# A nanobody interface with an EexN family lipoprotein

The target was an EexN family lipoprotein from Gammaproteobacteria.

Target sequence: MTVRTLTSIAVLVALASASACSNRRIYEASHQNRLQECEKLADSQRQTCKAEYSESYDEYRRRLEAEK

Starting nanobody, numbered sequentially along the chain: DVQLVESGGGSVQAGGSLRLSCAASGKVLALYAVGWFRQAPGKEREGVAAGRRSSGITYYADSVKGRFTVSLDNAENTVYLQMNSLKPEDTALYYCAARREPSRYVFPEDKYNYWGQGTQVTVSS

This is the structural model for those sequences.
């Protein structure tokens, strides 16, 4: 086992841990982008659009976990 | 993996009321929204009303606001559409549909993945 091989294993473990944190961050960033897109809509559509992206990551995870 | 079955359609005079039911079965707990579409002969299918399963937030087409009410009974996995003050232009085949994800628009047909067979509503003048 070389130093590069041990470093690669540690990076893979760190990436797996970061992937769990990244799922929340990706979800939240996507929803923020969608909410910004909602602001570009006409007044009559804007509030409905915002409501569609009001589910928090924790609520989303609970919904998916309830199906398991 | 989700089945939707509509019921409650029928014939009624203008000004009357009907209540449609949509029974959902299968993997229903992950559904995001359930709603109603309708298609009149010779017309494109259009969104009517929808409800968010978890939050209870509801959406309505402008043509039905104040006359129709969507409600959800999560304990029975059933969605209702109460239709009041019916008009001949409400005559259509009414479909229940469900989706698992939010959408920029609440009635985009391509985001609704599960559909019932439809129930006919006929409103005579």
């Amino acid at each position: 086992m070389t130093v590069r091989t041990l470093t690669s294993i540690a990076v893979l473990v760190a990436l797996a841990s970061a992937s769990a944190c990244s799922n929340r961050r990706i979800y939240e960033a996507s929803h923020q982008n969608r909410l910004q897109e909602c602001e570009k809509l006409a007044d009559s559509q804007r509030q409905t659009c915002k409501a569609e992206y009001s589910e928090s990551y924790d609520e989303y995870r609970r919904r998916l976990e309830a199906e398991k | 993996d989700v089945q939707l079955v509509e019921s409650g359609g029928g014939s009624v005079q203008a000004g009357g009321s009907l209540r449609l039911s949509c029974a959902a079965s299968g993997k229903v707990l992950a559904l995001y929204a359930v709603g109603w579409f309708r298609q009149a002969p010779g017309k494109e299918r259009e969104g009517v009303a929808a409800g968010r399963r978890s939050s209870g937030i509801t959406y309505y087409a402008d043509s039905v606001k104040g006359r129709f009410t969507v409600s959800l009974d999560n304990a029975e996995n059933t969605v209702y559409l109460q239709m009041n003050s019916l008009k001949p232009e409400d005559t259509a085949l009414y479909y229940c549909a469900a989706r698992r994800e939010p959408s920029r628009y609440v009635f985009p047909e391509d985001k609704y993945n599960y559909w019932g067979q439809g129930t006919q509503v006929t409103v005579s003048s």

All structures and binding changes described here are computational predictions, not experimental observations.

## The loops around target E52 and Y53

Y32D, in the binder's CDR1, was computed to be unfavorable. In the starting design, Y32 hydrogen-bonded to the backbone of target E52 and lay against target E55 and R63. With aspartate, no reliable pose emerged. A short acidic side chain probably could neither reach as far as tyrosine nor sit comfortably near these glutamates. The starting design remained the parent, the best design so far and the basis for the next variant.

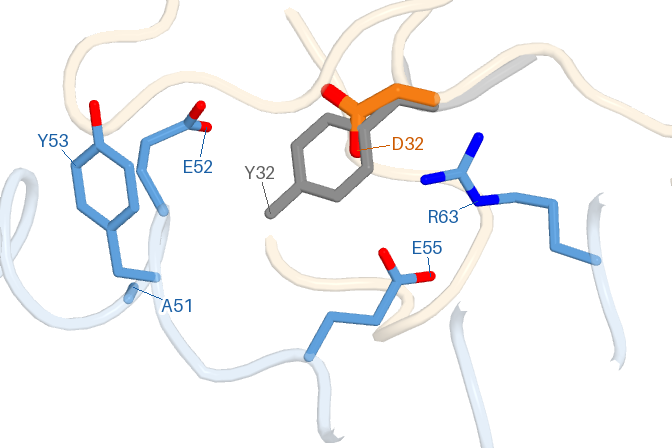
Y32D laid onto the parent's pose near target E52, E55 and R63, with the old side chain gray, the new one orange and target residues blue. These views use one predicted model apiece and draw its polar contacts as dashes; a bond that most other predictions lack is treated as absent in the text.

V106L, in CDR3, ranked worse than the parent. The valine had rested against target T48 and E52, whereas the leucine variant could not be placed with confidence. Both side chains are hydrophobic, so the likely difference was shape: leucine is longer and branches farther from the backbone. V106 was retained.

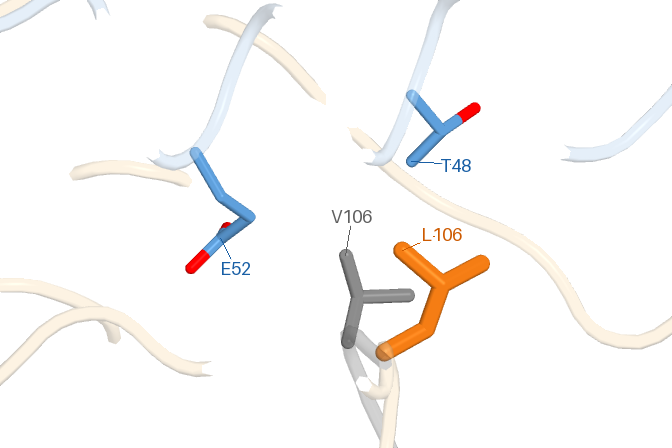
V106L beside target T48 and E52.

R104M, also in CDR3, was predicted to stabilize the complex. The arginine had contributed only a backbone hydrogen bond to target Y53. Methionine kept that bond and added packing against target R34, E37, C49 and Y53. A flexible, uncharged side chain appeared to suit a surface offering an aromatic ring, a cysteine and the aliphatic stems of charged residues. This variant became the parent.

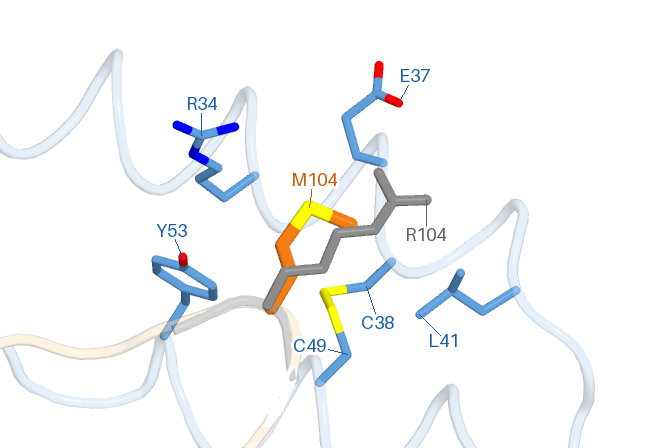
R104M among target R34, E37, C38, L41, C49 and Y53.

With M104P, computed binding went down sharply. Methionine's packing and its backbone bond to target Y53 gave way to a complex with no dependable pose. Proline cannot extend across the same surface, lacks an amide hydrogen and restricts the backbone, any of which could have mattered. The methionine stayed.

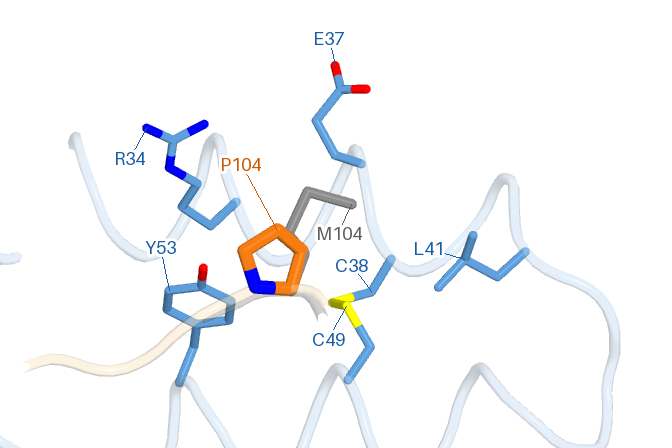
M104P facing target R34, E37, C49 and Y53.

The predicted effect of Y32N in CDR1 was strongly negative. The parent's tyrosine still bonded to the backbone of target E52 and touched target E55 and R63, but the asparagine variant had no convincing placement. Since asparagine is neutral, charge alone could not explain the results at this position. Loss of the ring's reach and surface was the more likely common cause, and Y32 was kept.

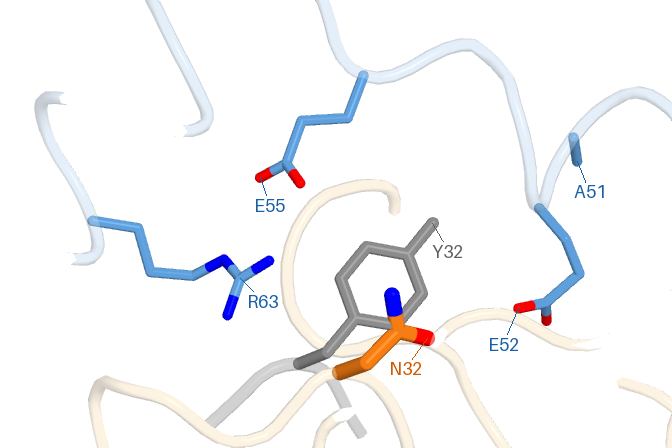
Y32N near target A51, E52, E55 and R63.

## CDR2 and CDR1 along the target helices

Y59E, in CDR2, was predicted to destabilize the complex severely. Y59 had packed against target T48 and hydrogen-bonded to target E52, and with glutamate the model settled on no reliable arrangement. The mutation removed an aromatic surface and put a carboxylate close to another carboxylate, a pairing that would be expected to repel. It was not carried forward.

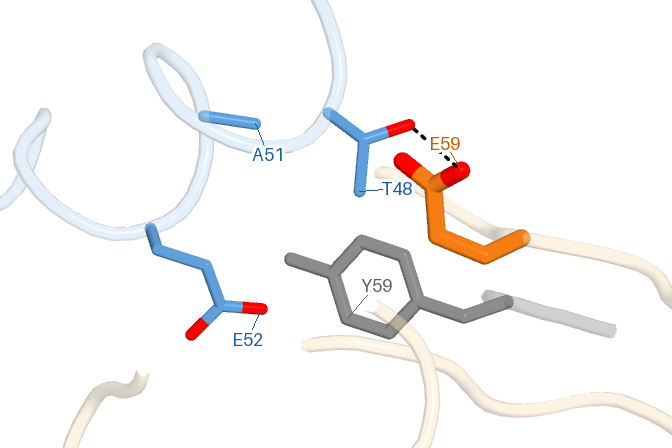
Y59E beside target T48, A51 and E52.

Y59K, the opposite charge at the same position, ranked worse than the parent. Lysine preserved the packing on target T48 but lost the hydrogen bond to target E52, and elsewhere binder L29 no longer packed against target E67. The penalty was smaller than with glutamate, consistent with an acidic neighborhood, yet a positive charge did not replace tyrosine's combination of ring and hydroxyl. Y59 remained.

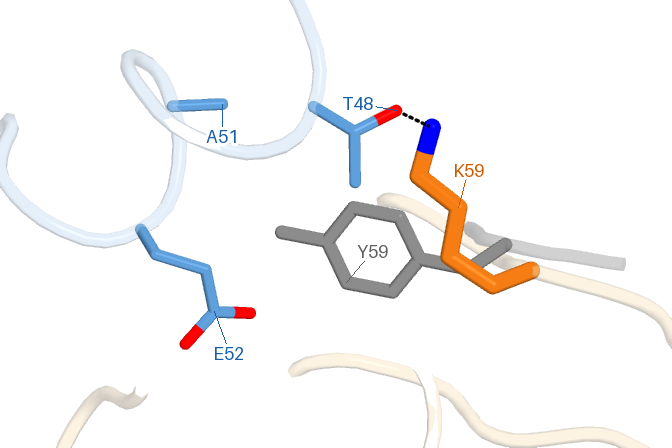
Y59K beside target T48, A51 and E52.

V28K, in CDR1, was computed to be highly unfavorable. The valine had only grazed target E67, and although lysine might in principle pair with that glutamate, the variant yielded no trustworthy pose. So slight a contact did not explain so large a loss. The valine, which was kept, may have helped to shape the loop.

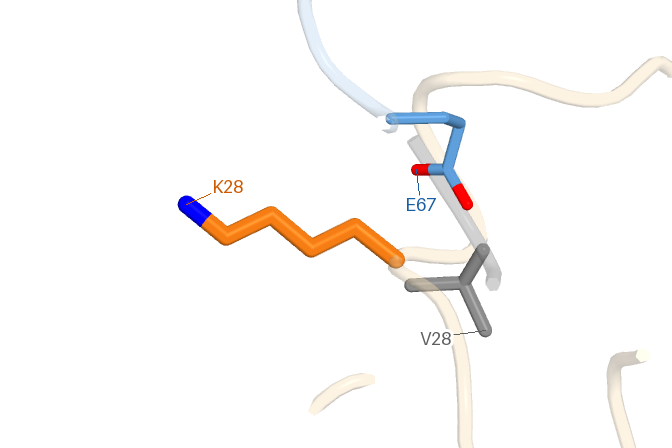
V28K laid onto the parent's pose near target E67.

Computed binding fell steeply with R52E in CDR2. Binder R52 had hydrogen-bonded to the backbone of target A51, and the variant could not be confidently positioned. Arginine can donate a hydrogen bond to a backbone carbonyl, which a carboxylate cannot do. The charge reversal probably also suited the nearby target E52 poorly. The arginine was retained.

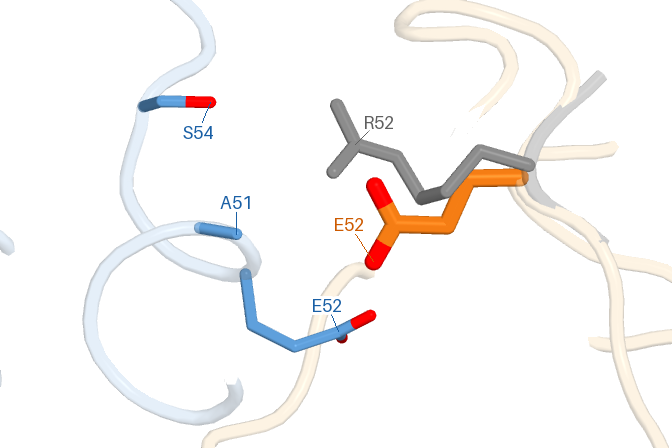
Binder R52E laid onto the parent's pose near target A51, E52 and S54.

For A30E in CDR1, the predicted effect was negative. Glutamate kept alanine's backbone hydrogen bonds to target R63 and E67 and its packing on E67, while binder Y32 gained packing on target E52. The contacts therefore did not account for the decline. One possibility was the cost of holding a new negative charge against target E67, with no salt bridge to target R63 in return. A30 stayed.

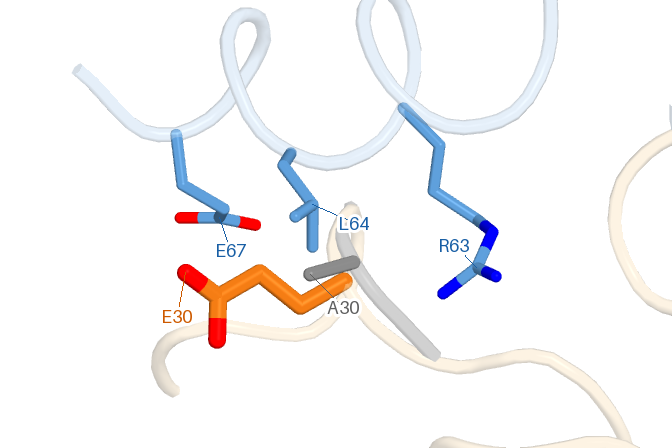
A30E next to target R63, L64 and E67.

V28H ranked far worse than the parent. As with lysine, replacing this CDR1 valine, which scarcely met target E67, left the pose uncertain. Both replacements were larger and more polar, and neither was branched at the beta carbon. That pattern suggested a role for valine in the loop's own structure, though the target contacts could not establish it. The parent was unchanged.

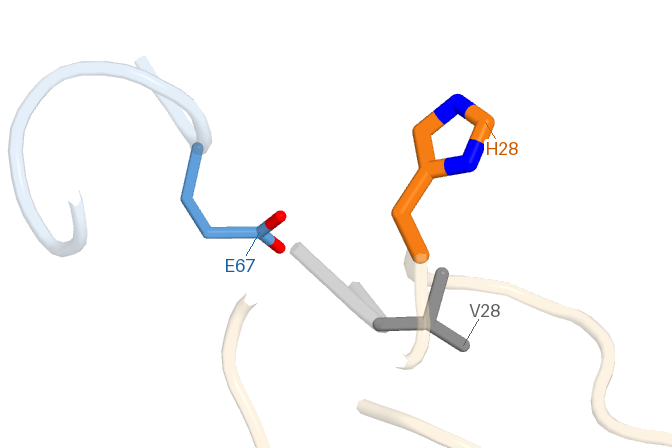
V28H laid onto the parent's pose near target E67.

Y32H was predicted to destabilize the complex. Histidine made a hydrogen bond to target E52, but lacked tyrosine's packing against target E55 and R63. Unlike aspartate and asparagine, it did support a defined pose. Together, the substitutions suggested that a smaller ring could fill part of this CDR1 role, while the full tyrosine was needed to bond and pack at once. Y32 was again retained.

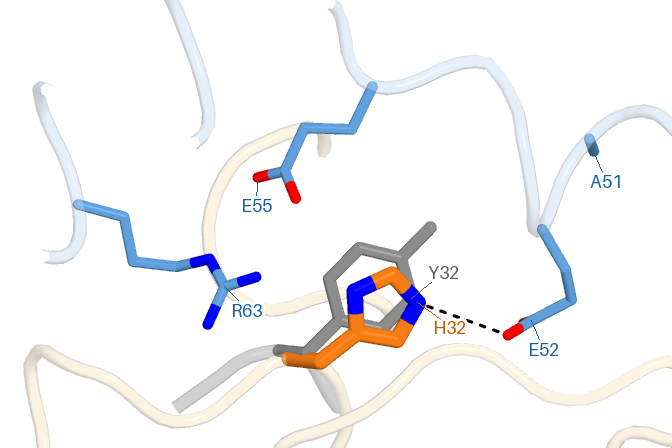
Y32H near target A51, E52, E55 and R63.

## CDR3 at target E52 and CDR1 at target R63 to E67

R99V, in CDR3, was computed to be strongly unfavorable. R99 had formed a salt bridge with target E52, and the valine variant had no well-defined binding mode. Valine offers neither the length nor the charge for that interaction, so it probably left the glutamate without an important partner amid the binder's loops. R99 was kept.

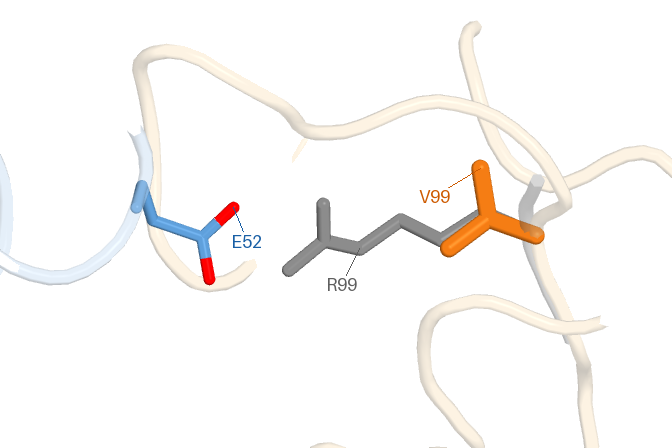
R99V laid onto the parent's pose near target E52.

The predicted effect of S103Y, farther along CDR3, was large and negative. Serine had made a backbone hydrogen bond to target E52, whereas tyrosine gave no credible pose. A backbone bond does not require a particular side chain, but it does require close approach, and the bulky ring may have prevented that. The mutation was set aside.

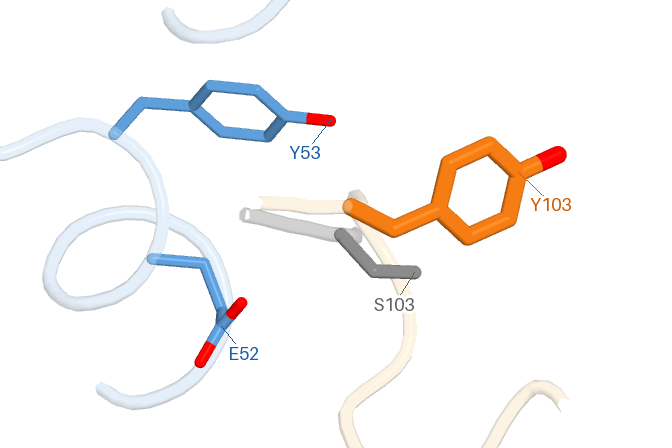
S103Y beside target E52 and Y53.

L31D, in CDR1, sent computed binding far down. The leucine had been in only marginal contact with target R63, yet the aspartate variant could not be placed reliably, despite the nearby positive charge. The direct contact explained little. Leucine may have supported the loop between binder A30 and Y32, a hydrophobic role for which aspartate is poorly suited. L31 remained.

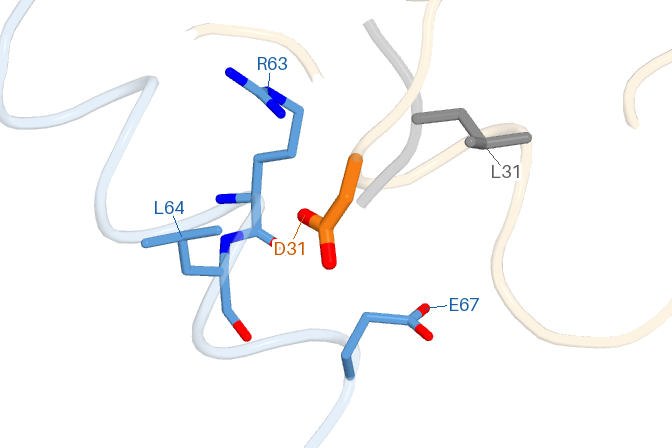
L31D laid onto the parent's pose near target R63, L64 and E67.

S103N left computed binding essentially unchanged. Asparagine preserved the backbone hydrogen bond from this CDR3 position to target E52 and added no new contact. Set beside the tyrosine result, this suggested room for a modest polar side chain but not a large ring. With no gain, the parent kept its serine.

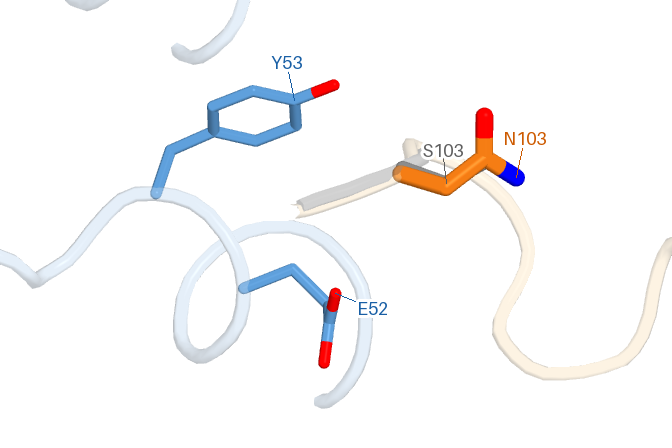
S103N beside target E52 and Y53.

L29I, in CDR1, ranked worse. Leucine had packed against target A66 and E67 and made a backbone hydrogen bond to E67; isoleucine kept only the A66 contact. Binder A30 also lost its backbone bond to target E67, and a new salt bridge from binder R100 to that glutamate did not make up the difference. Moving the branch closer to the backbone probably shifted the loop against the helix. L29 was retained.

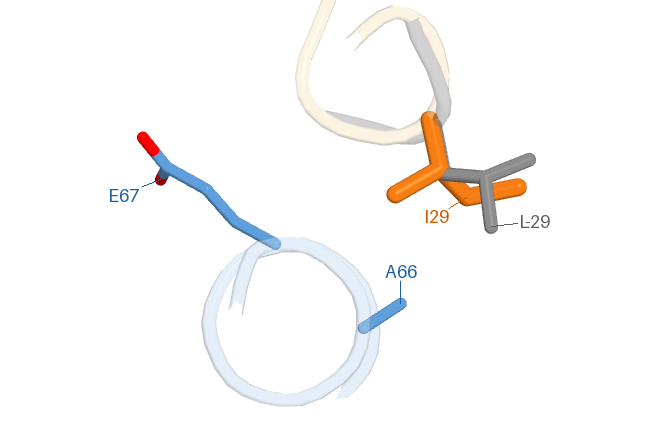
L29I beside target A66 and E67.

## The periphery of the interface

P108A, in CDR3, was predicted to stabilize the complex substantially. Neither proline nor alanine made a persistent contact with the target, so direct interactions did not explain the gain. Releasing proline's backbone restraint may have let CDR3 present its contacting residues more favorably. The variant, which also carried R104M, became the parent.

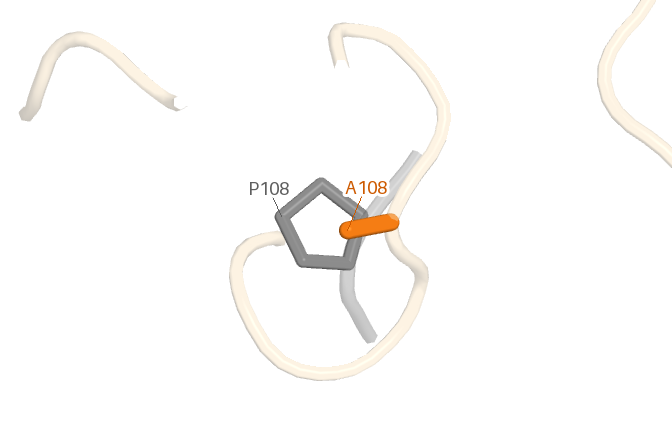
P108A, with no target residue close enough to be drawn.

S54H, in the binder's CDR2, was computed to be favorable. Serine had only brushed target R63, whereas histidine packed against it. Elsewhere, binder R100 gained a salt bridge with target E67, and binder V106 lost its packing on target T48. An imidazole ring can lie against an arginine side chain, which plausibly helped, although the accompanying shifts may also have contributed. The mutation was carried forward.

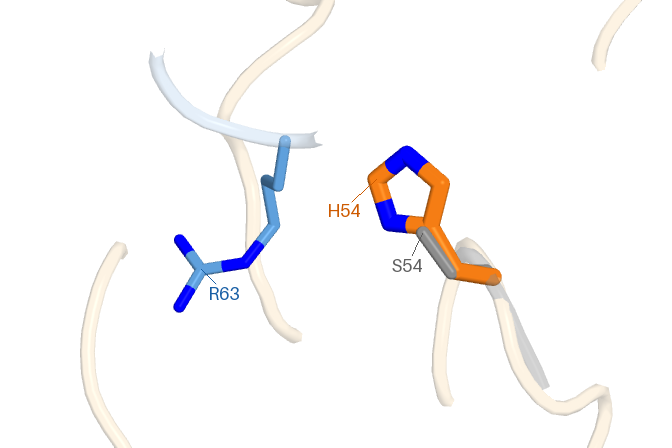
Binder S54H next to target R63.

## The resulting interface

The best design carried S54H+R104M+P108A. It ranked far better than the starting nanobody, and its interface was predicted with confidence.

Final sequence: DVQLVESGGGSVQAGGSLRLSCAASGKVLALYAVGWFRQAPGKEREGVAAGRRHSGITYYADSVKGRFTVSLDNAENTVYLQMNSLKPEDTALYYCAARREPSMYVFAEDKYNYWGQGTQVTVSS

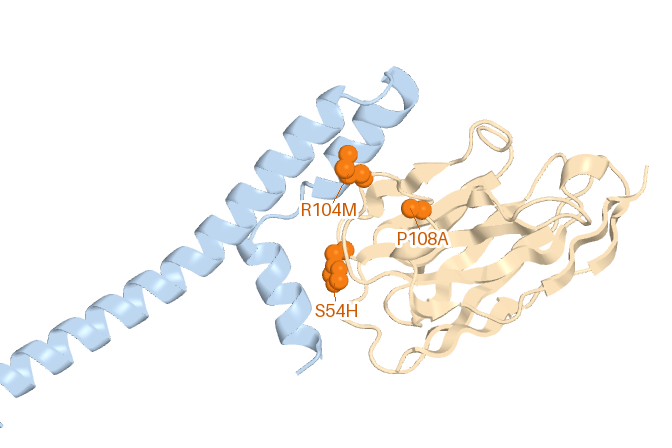
The whole final complex, with the target pale blue, the binder pale orange and the side chains that differ from the start shown as orange spheres.

In the predictions, target E52 was the center of recognition. Binder R99 formed a salt bridge with it, Y59, Y32 and S103 made hydrogen bonds to it, and P102 and V106 packed against it, while binder R52 bonded to the backbone of the adjacent target A51. The predictions favored arginine at binder positions 52 and 99, tyrosine at 32 and 59, a compact valine at 106, and serine or asparagine at 103.

On one flank, target R34, E37, L41, C49 and Y53 received the binder's M104, with binder Y105 lying against target L41 and Q45. A flexible hydrophobic side chain at 104, with its backbone free to bond to target Y53, was favored. On the other flank, target R63, A66 and E67 met binder L29 and A30, together with H54 and R100. Here the predictions favored leucine at 29, alanine at 30 and histidine over serine at 54. Positions with little or no contact also mattered, with valine preferred at 28, leucine at 31 and alanine over proline at 108.

The predictions argued against new acidic side chains, which were unfavorable wherever they were tried, and against lysine placed merely near a target glutamate. They also disfavored smaller replacements for the tyrosines at 32 and 59, a bulky ring at 103, proline at 104, and even conservative changes of hydrophobic shape at 29 and 106.